A protein surface that mixes hydrophobic and charged side chains poses a double problem: a binder must cover the nonpolar parts while finding partners for the charges it takes out of water. The surface here belonged to the DNA mismatch repair protein Vsr from Actinomycetes, and the binder was an antibody Fv. All structures and changes in binding described here were inferred by computation, not observed in experiments.

Target sequence: MQANRSRDTKPELALRRAVHARGLRYRVATRPLPALRRTADLVFPRQKVAVFLDGCFWHGCPEHHTKAARNSEYWKAKVRRNRERDVDTTERLTGEGWVVIRFWEHEDPLAAALIVERAVKDRNASR

Starting design: VH: QVQLVQSGSEVKKPGASVKVSCKASGYLFFFHVTSWVRQAPGQGLEWMGWINNVRRKTKYGNNLQGRVTVTTDTSTATAYMEVRSLTSDDTAVYYCARAVDGGFQISIDVWGQGTLVTVSS VL: DVVMTQSPLSLPVTLGQPASISCRSSQSLDDDDVVHALNWFQQRPGQSPRRLIYKMKTLDSGVPDRFSGSGSGTTFTLKISRVEAEDVGIYYCMQSSGDRLTFGQGTKVEIK

A model of the two together, with the target as the first chain:
């Protein structure tokens, strides 16, 4: 199991590189809504697109979420809080007109970058 | 205005298939989940399945025995649901609904007007 | 799948009086990997369902504050503080844990 200790993790860098290779410009680790203390991994402020890369361990991925029997109370509480926060963040940003895109860390960063590119282009076209 | 407009009512014979369409407007269709729910006469709501274009994933309810297929055409912002091998037990109003992918869970927020499908001989 | 059980299934009410609808899950929605995945929907006669409450107690936009949700573990409640004529219809709870959805059977609210 991996501790969530540093920025620029391998999946995070892979996603950023893939998005950058498609010619997109973004901000990293930025609040989509300044008054809301919620940061997204990639932000396109003009297009109102926010991208979250969720670690399977701490955010409870349905495919890779493991039972927390060994350190159960602390880990269960942390995963529960992150899941509540993830749902709340998505609902609040969507209500403010943002396109919110969430990926698990196990997802293919090249495929993810295509989805991000589509969102940015669709927002540019619909503006 | 977020809106889901479904195809009209249908009458089918047992053994046939039905395909219901759901045209979305007022939002970026590709980036929202579409869920399907049915309601037999005088009965409650039964979740049938959803399709998530972003994750390229579908999921189906356990009681449908592999007879249901959900698809989308993102160029027309239209979702489709097909039920094969119809029986009289499939007589119901079929709803499409928009859902928000919150990561771990899918939350239905907007519903279509429903499509009555009647299966009779 | 998580089974959702509503009670009562039929609830005759008097205008202006409170109403309460119960929903029970076959497994805890607080003690599992899923928290606050409970939603409430209203279906007025002849209409599609409408979301009233998500995350167990958060009112959806445009929902009157006479509606409230509460609960924990396996037991959840929808309350209407003062029933109005427009509140007639069928009310459903729904859990959305993981990637599968299940509904309660519905509670029909009607005026006495």

Antibody residues carry H: or L: for the heavy or light chain, and target residues carry no prefix. Numbering is sequential along each chain. Each candidate was built on and compared with the reference, the best design up to that point.

In the starting model, H:Leu28, H:Phe30 and H:Phe31 of CDR-H1 lay against a patch around Val99, Ile101, Ile115 and Arg118. CDR-H3 and the light chain met a highly charged helical stretch from Arg80 to Glu91.

The first candidate combined H:Phe31Met with H:Gly102Met, and computed binding stayed about level. H:Met31 kept Val99 and Ile101 but lost the ring's contacts with Ile115, Arg118 and Ala119. In CDR-H3, H:Met102 packed against Val87, which glycine had only grazed. A gain may have offset a loss, but the substitutions were not tested separately.

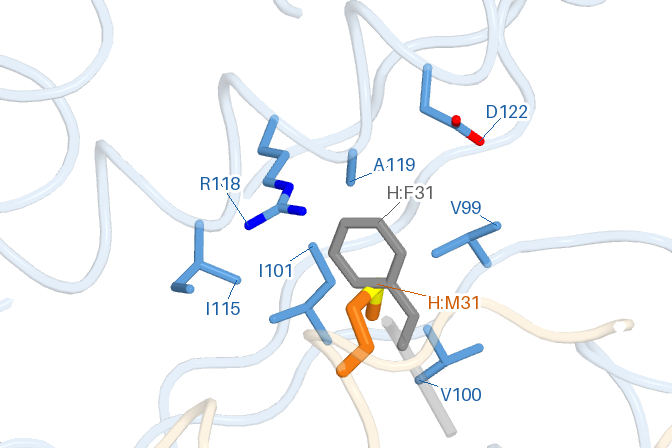
H:Phe31Met near Val99, Ile101 and Ile115, with the old side chain gray, the new one orange and target residues blue. These views use one predicted model apiece and draw its polar contacts as dashes; the text counts only contacts that most of the models share.

With L:Asp31Trp and L:His36Lys, both in CDR-L1, computed binding went down. The aspartate had made no persistent contact, whereas the histidine had hydrogen-bonded to Glu84. This candidate could not be placed reliably on the target, so the contacts did not reveal which change was responsible.

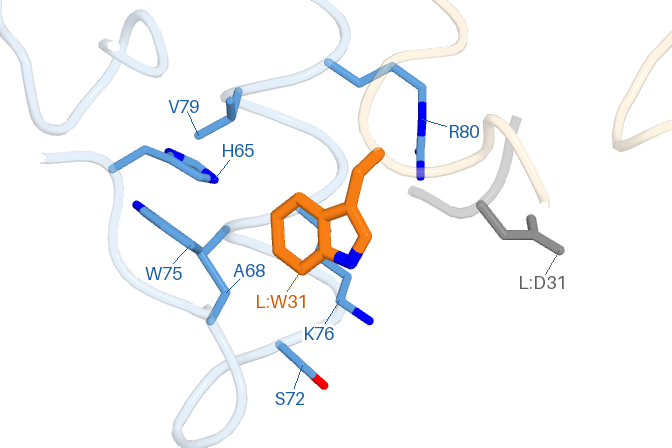
L:Asp31Trp, overlaid on the reference pose, near Trp75, Lys76 and Arg80.

L:His36Leu alone left computed binding essentially unchanged. Leucine gave up the hydrogen bond to Glu84 but rested against Arg80, Arg83 and Glu84, while L:Asp33 gained a salt bridge to Arg83. Long charged side chains have nonpolar stems, and packing there may have helped replace the lost bond.

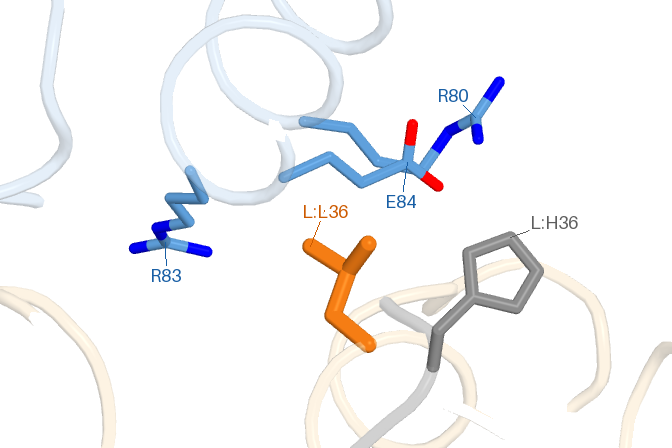
L:His36Leu beside Arg80, Arg83 and Glu84.

The candidate carrying H:Phe30Ser and L:Asp30Arg was expected to be a much weaker binder. Previously, the phenylalanine had covered Ile115 and Arg118, and the aspartate's backbone had bonded to Arg80. No dependable pose emerged afterward. Lost packing or a positive charge introduced near a basic stretch could each have contributed.

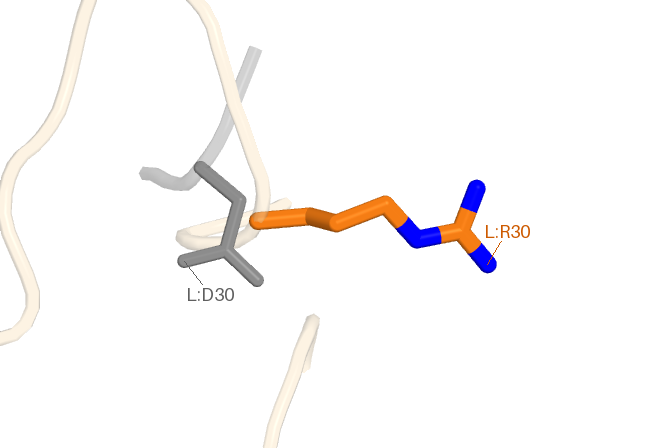
L:Asp30Arg, with no target residue near enough to be drawn.

Computed binding went down sharply with H:Phe30Val on its own. The new contacts were uncertain, but short, branched valine probably could not reach across Ile115 and Arg118 as the ring had. Hydrophobic character alone seemed insufficient here.

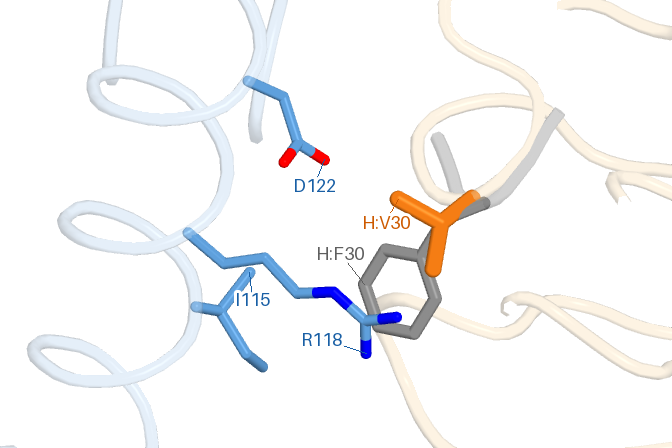
H:Phe30Val with Ile115, Arg118 and Asp122.

L:Asp30Glu made little difference to computed binding. The backbone hydrogen bond to Arg80 disappeared, and glutamate found no lasting partner. That bond therefore appeared dispensable, at least with the negative charge retained.

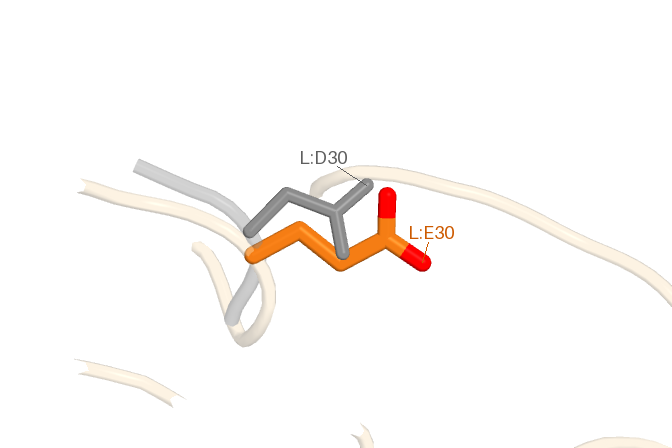
L:Asp30Glu, with no target residue within drawing range.

H:Phe31Lys was expected to give a far weaker binder. Phenylalanine had sat among Val99, Ile101, Ile115, Arg118 and Ala119, and the lysine candidate had no trustworthy placement. Burying a positive charge in this largely nonpolar patch, beside an arginine, was probably costly.

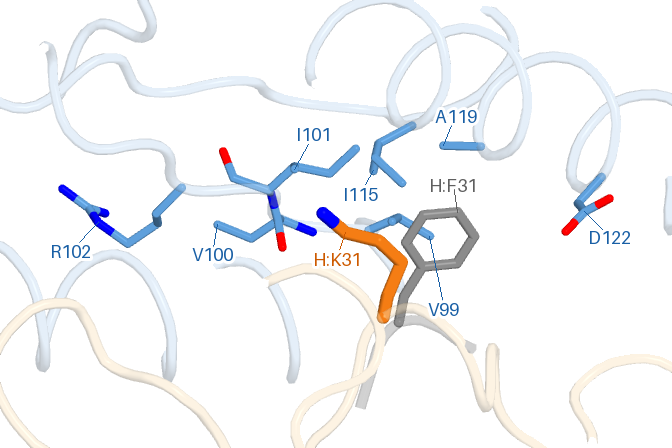
H:Phe31Lys, superimposed on the reference pose, near Val99, Ile101, Ile115 and Ala119.

After H:Leu28Glu, computed binding was about the same. Leucine had touched Val99, Asp122 and Arg123. Glutamate kept Val99 and formed a salt bridge with Arg123, but also approached the like charge of Asp122, so attraction and repulsion may have cancelled.

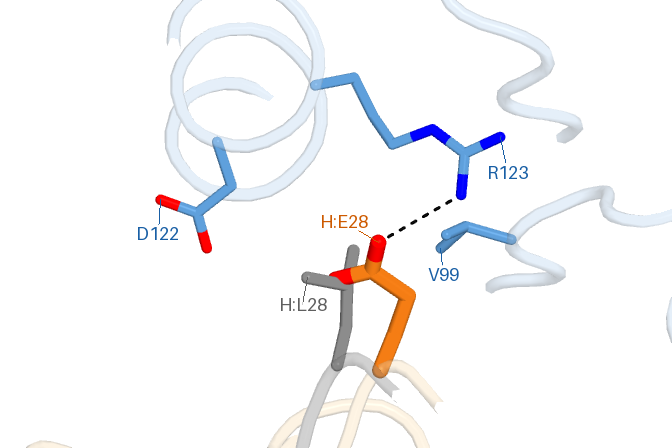
H:Leu28Glu beside Val99, Asp122 and Arg123.

After H:Leu28Ser, computed binding went up, and this candidate became the reference. Serine exchanged leucine's packing for a hydrogen bond to Arg123, plausibly satisfying that residue without repelling Asp122 as glutamate could. Changes elsewhere may also have helped: H:Phe104 reached Trp104, and L:Asp32 and L:Asp33 formed salt bridges with Lys76 and Arg83, respectively, although H:Val54 left Ile115.

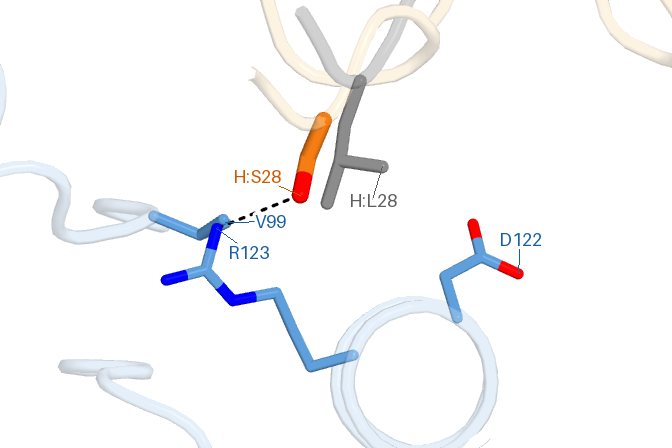
H:Leu28Ser beside Val99, Asp122 and Arg123.

Pairing H:Phe31Leu with H:Asp109Glu was expected to produce a weaker binder. Of the ring's partners, leucine retained only Ile101, while glutamate lost the aspartate's marginal contact with Thr94. The pose shifted, and the contacts of H:Phe104 with Trp104 and L:Asp32 with Lys76 suffered too. Poorer coverage of the hydrophobic patch was a plausible cause, though it was not isolated.

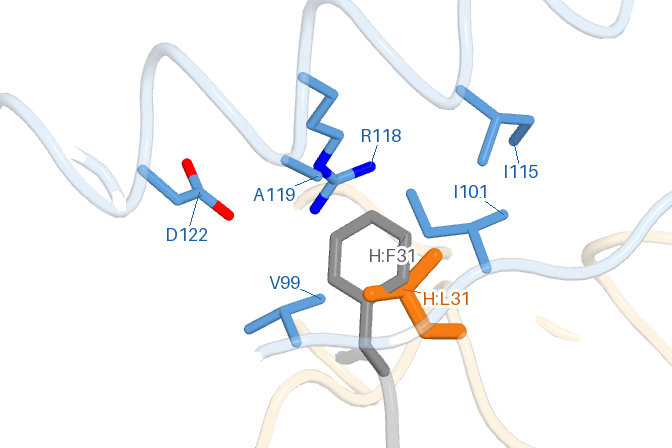
H:Phe31Leu with Val99, Ile101, Ile115 and Ala119.

Computed binding held roughly steady with L:Asp31Pro. In the current reference, this aspartate's backbone had hydrogen-bonded to Arg80, whereas proline made no sustained contact. H:Val54 regained Ile115. Again, a backbone bond from this loop to Arg80 seemed to matter little.

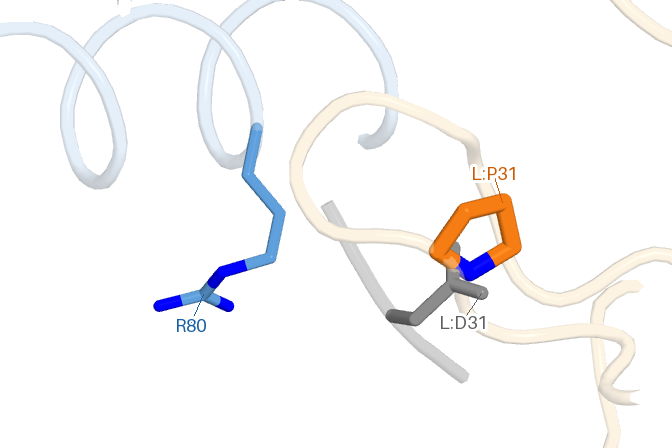
L:Asp31Pro next to Arg80.

H:Arg55Tyr sent computed binding steeply down. This CDR-H2 arginine had hydrogen-bonded to the backbone of Arg102 and formed a salt bridge with Glu107. The candidate's pose was unresolved, but neutral tyrosine cannot supply that charge pairing, and its rigid ring may have fitted poorly.

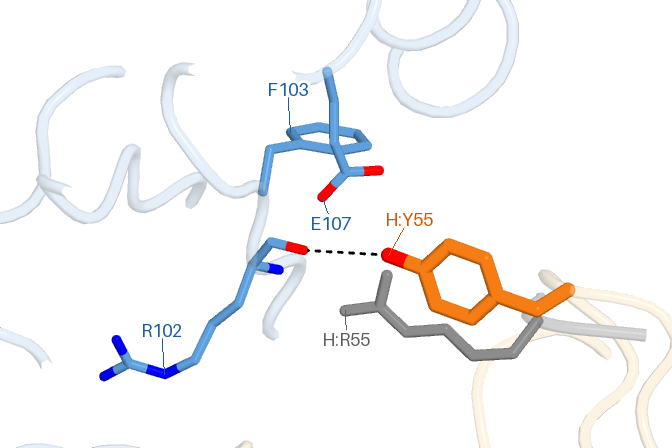
H:Arg55Tyr near Arg102, Phe103 and Glu107.

The candidate carrying H:Val100Ile and L:Asp33Asn was expected to be a stronger binder, and both substitutions joined H:Leu28Ser in the reference. Isoleucine lay against Glu91 and Thr94 as valine had, with a little more nonpolar surface. Asparagine surrendered the aspartate's salt bridges to Arg70 and Arg83 but hydrogen-bonded to and packed against Arg83. Elsewhere, H:Ser107 gained a hydrogen bond to Glu91 and H:Phe104 met Pro62. Closer packing or a lower cost of shedding water could explain the gain, but neither substitution could be credited alone.

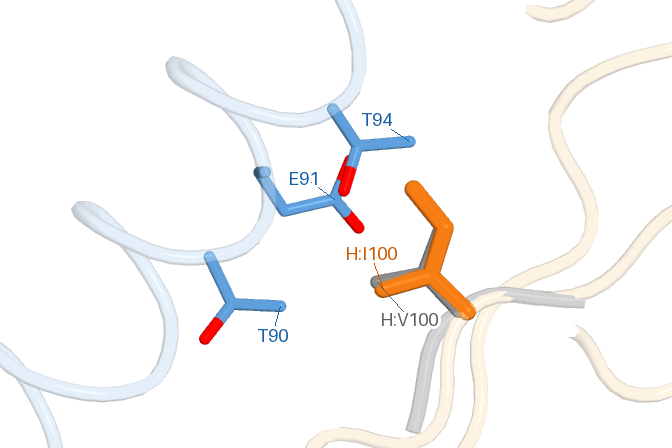
H:Val100Ile beside Thr90, Glu91 and Thr94.

H:Asp101Asn brought no appreciable change in computed binding. Both side chains merely brushed Thr90, suggesting that the charge did little here. H:Ser107 lost its bond to Glu91, while H:Val54 and L:Val35 gained packing against Ile115 and Arg80, respectively.

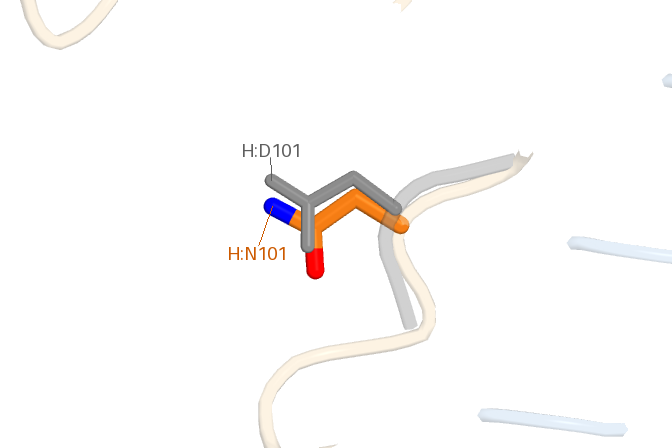
H:Asp101Asn, with no target residue close enough to show.

When H:Phe31Leu was combined with L:Lys55Ser, computed binding went far down. Leucine held Val99, Ile101 and Ala119 but lost Ile115 and Arg118. In CDR-L2, lysine had formed salt bridges with Glu84 and Asp88 and packed against Val87, whereas serine only skimmed Val87. The drop was larger than for the earlier leucine candidate, hinting that the lysine mattered, although the reference and accompanying substitution both differed.

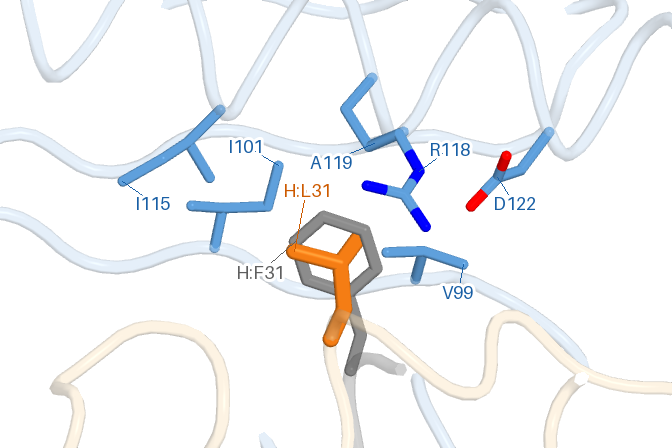
H:Phe31Leu among Val99, Ile101, Ile115, Arg118 and Ala119.

A much weaker binder was expected from H:Phe31Gln. No reliable arrangement was found in place of the ring's packing around Val99, Ile101 and Ile115. Because glutamine is neutral, charge alone seemed unlikely to explain the losses at this position, and a need for broad nonpolar coverage fitted better.

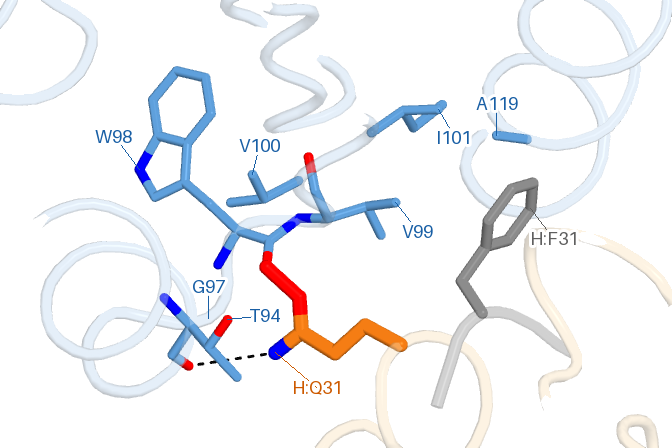
H:Phe31Gln near Thr94, Val99, Ile101 and Ala119.

With H:Gly103Gln, computed binding went up, and the substitution was kept. Glycine had made no stable contact from this CDR-H3 position. Glutamine hydrogen-bonded to Asp54 and Arg83 and lay against Arg102. An amide both donates and accepts hydrogen bonds, which probably suited a space bordered by opposite charges.

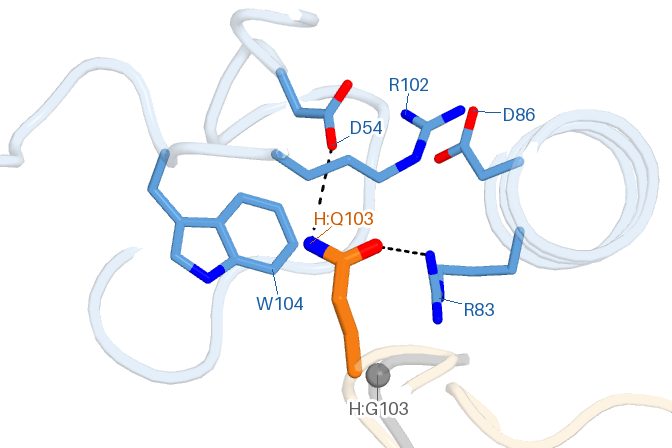
H:Gly103Gln with Asp54, Arg83 and Arg102.

That candidate was the best overall. It carried H:Leu28Ser, H:Val100Ile, H:Gly103Gln and L:Asp33Asn, had a confidently modelled interface, and was expected to be a much stronger binder than the starting design.

Final design: VH: QVQLVQSGSEVKKPGASVKVSCKASGYSFFFHVTSWVRQAPGQGLEWMGWINNVRRKTKYGNNLQGRVTVTTDTSTATAYMEVRSLTSDDTAVYYCARAIDGQFQISIDVWGQGTLVTVSS VL: DVVMTQSPLSLPVTLGQPASISCRSSQSLDDDNVVHALNWFQQRPGQSPRRLIYKMKTLDSGVPDRFSGSGSGTTFTLKISRVEAEDVGIYYCMQSSGDRLTFGQGTKVEIK

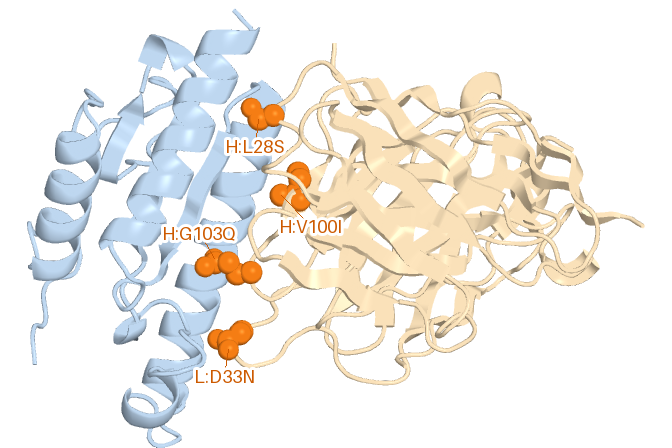
The final complex, with the target pale blue, the binder pale orange and side chains that differ from the start as orange spheres.

Taken together, the predictions favored large nonpolar side chains over the patch around Val99, Ile101, Ile115 and Arg118, with H:Phe30 and H:Phe31 the best supported choices. Methionine was tolerated in place of H:Phe31, but was tested only alongside another change. Where opposite target charges lay close together, the predictions favored neutral hydrogen-bonding groups, namely H:Ser28 and H:Gln103. H:Ile100 against Glu91 and Thr94 and L:Asn33 against Arg83 were favored as a pair.

The predictions also supported keeping positive charges that faced acidic residues: L:Lys55 at Glu84 and Asp88, on evidence from a paired change, and H:Arg55, although its earlier bridge to Glu107 was not among the final contacts. They argued against shrinking H:Phe30, putting a polar or charged group in place of H:Phe31, or exchanging H:Arg55 for tyrosine, and neither candidate containing H:Leu31 fared well.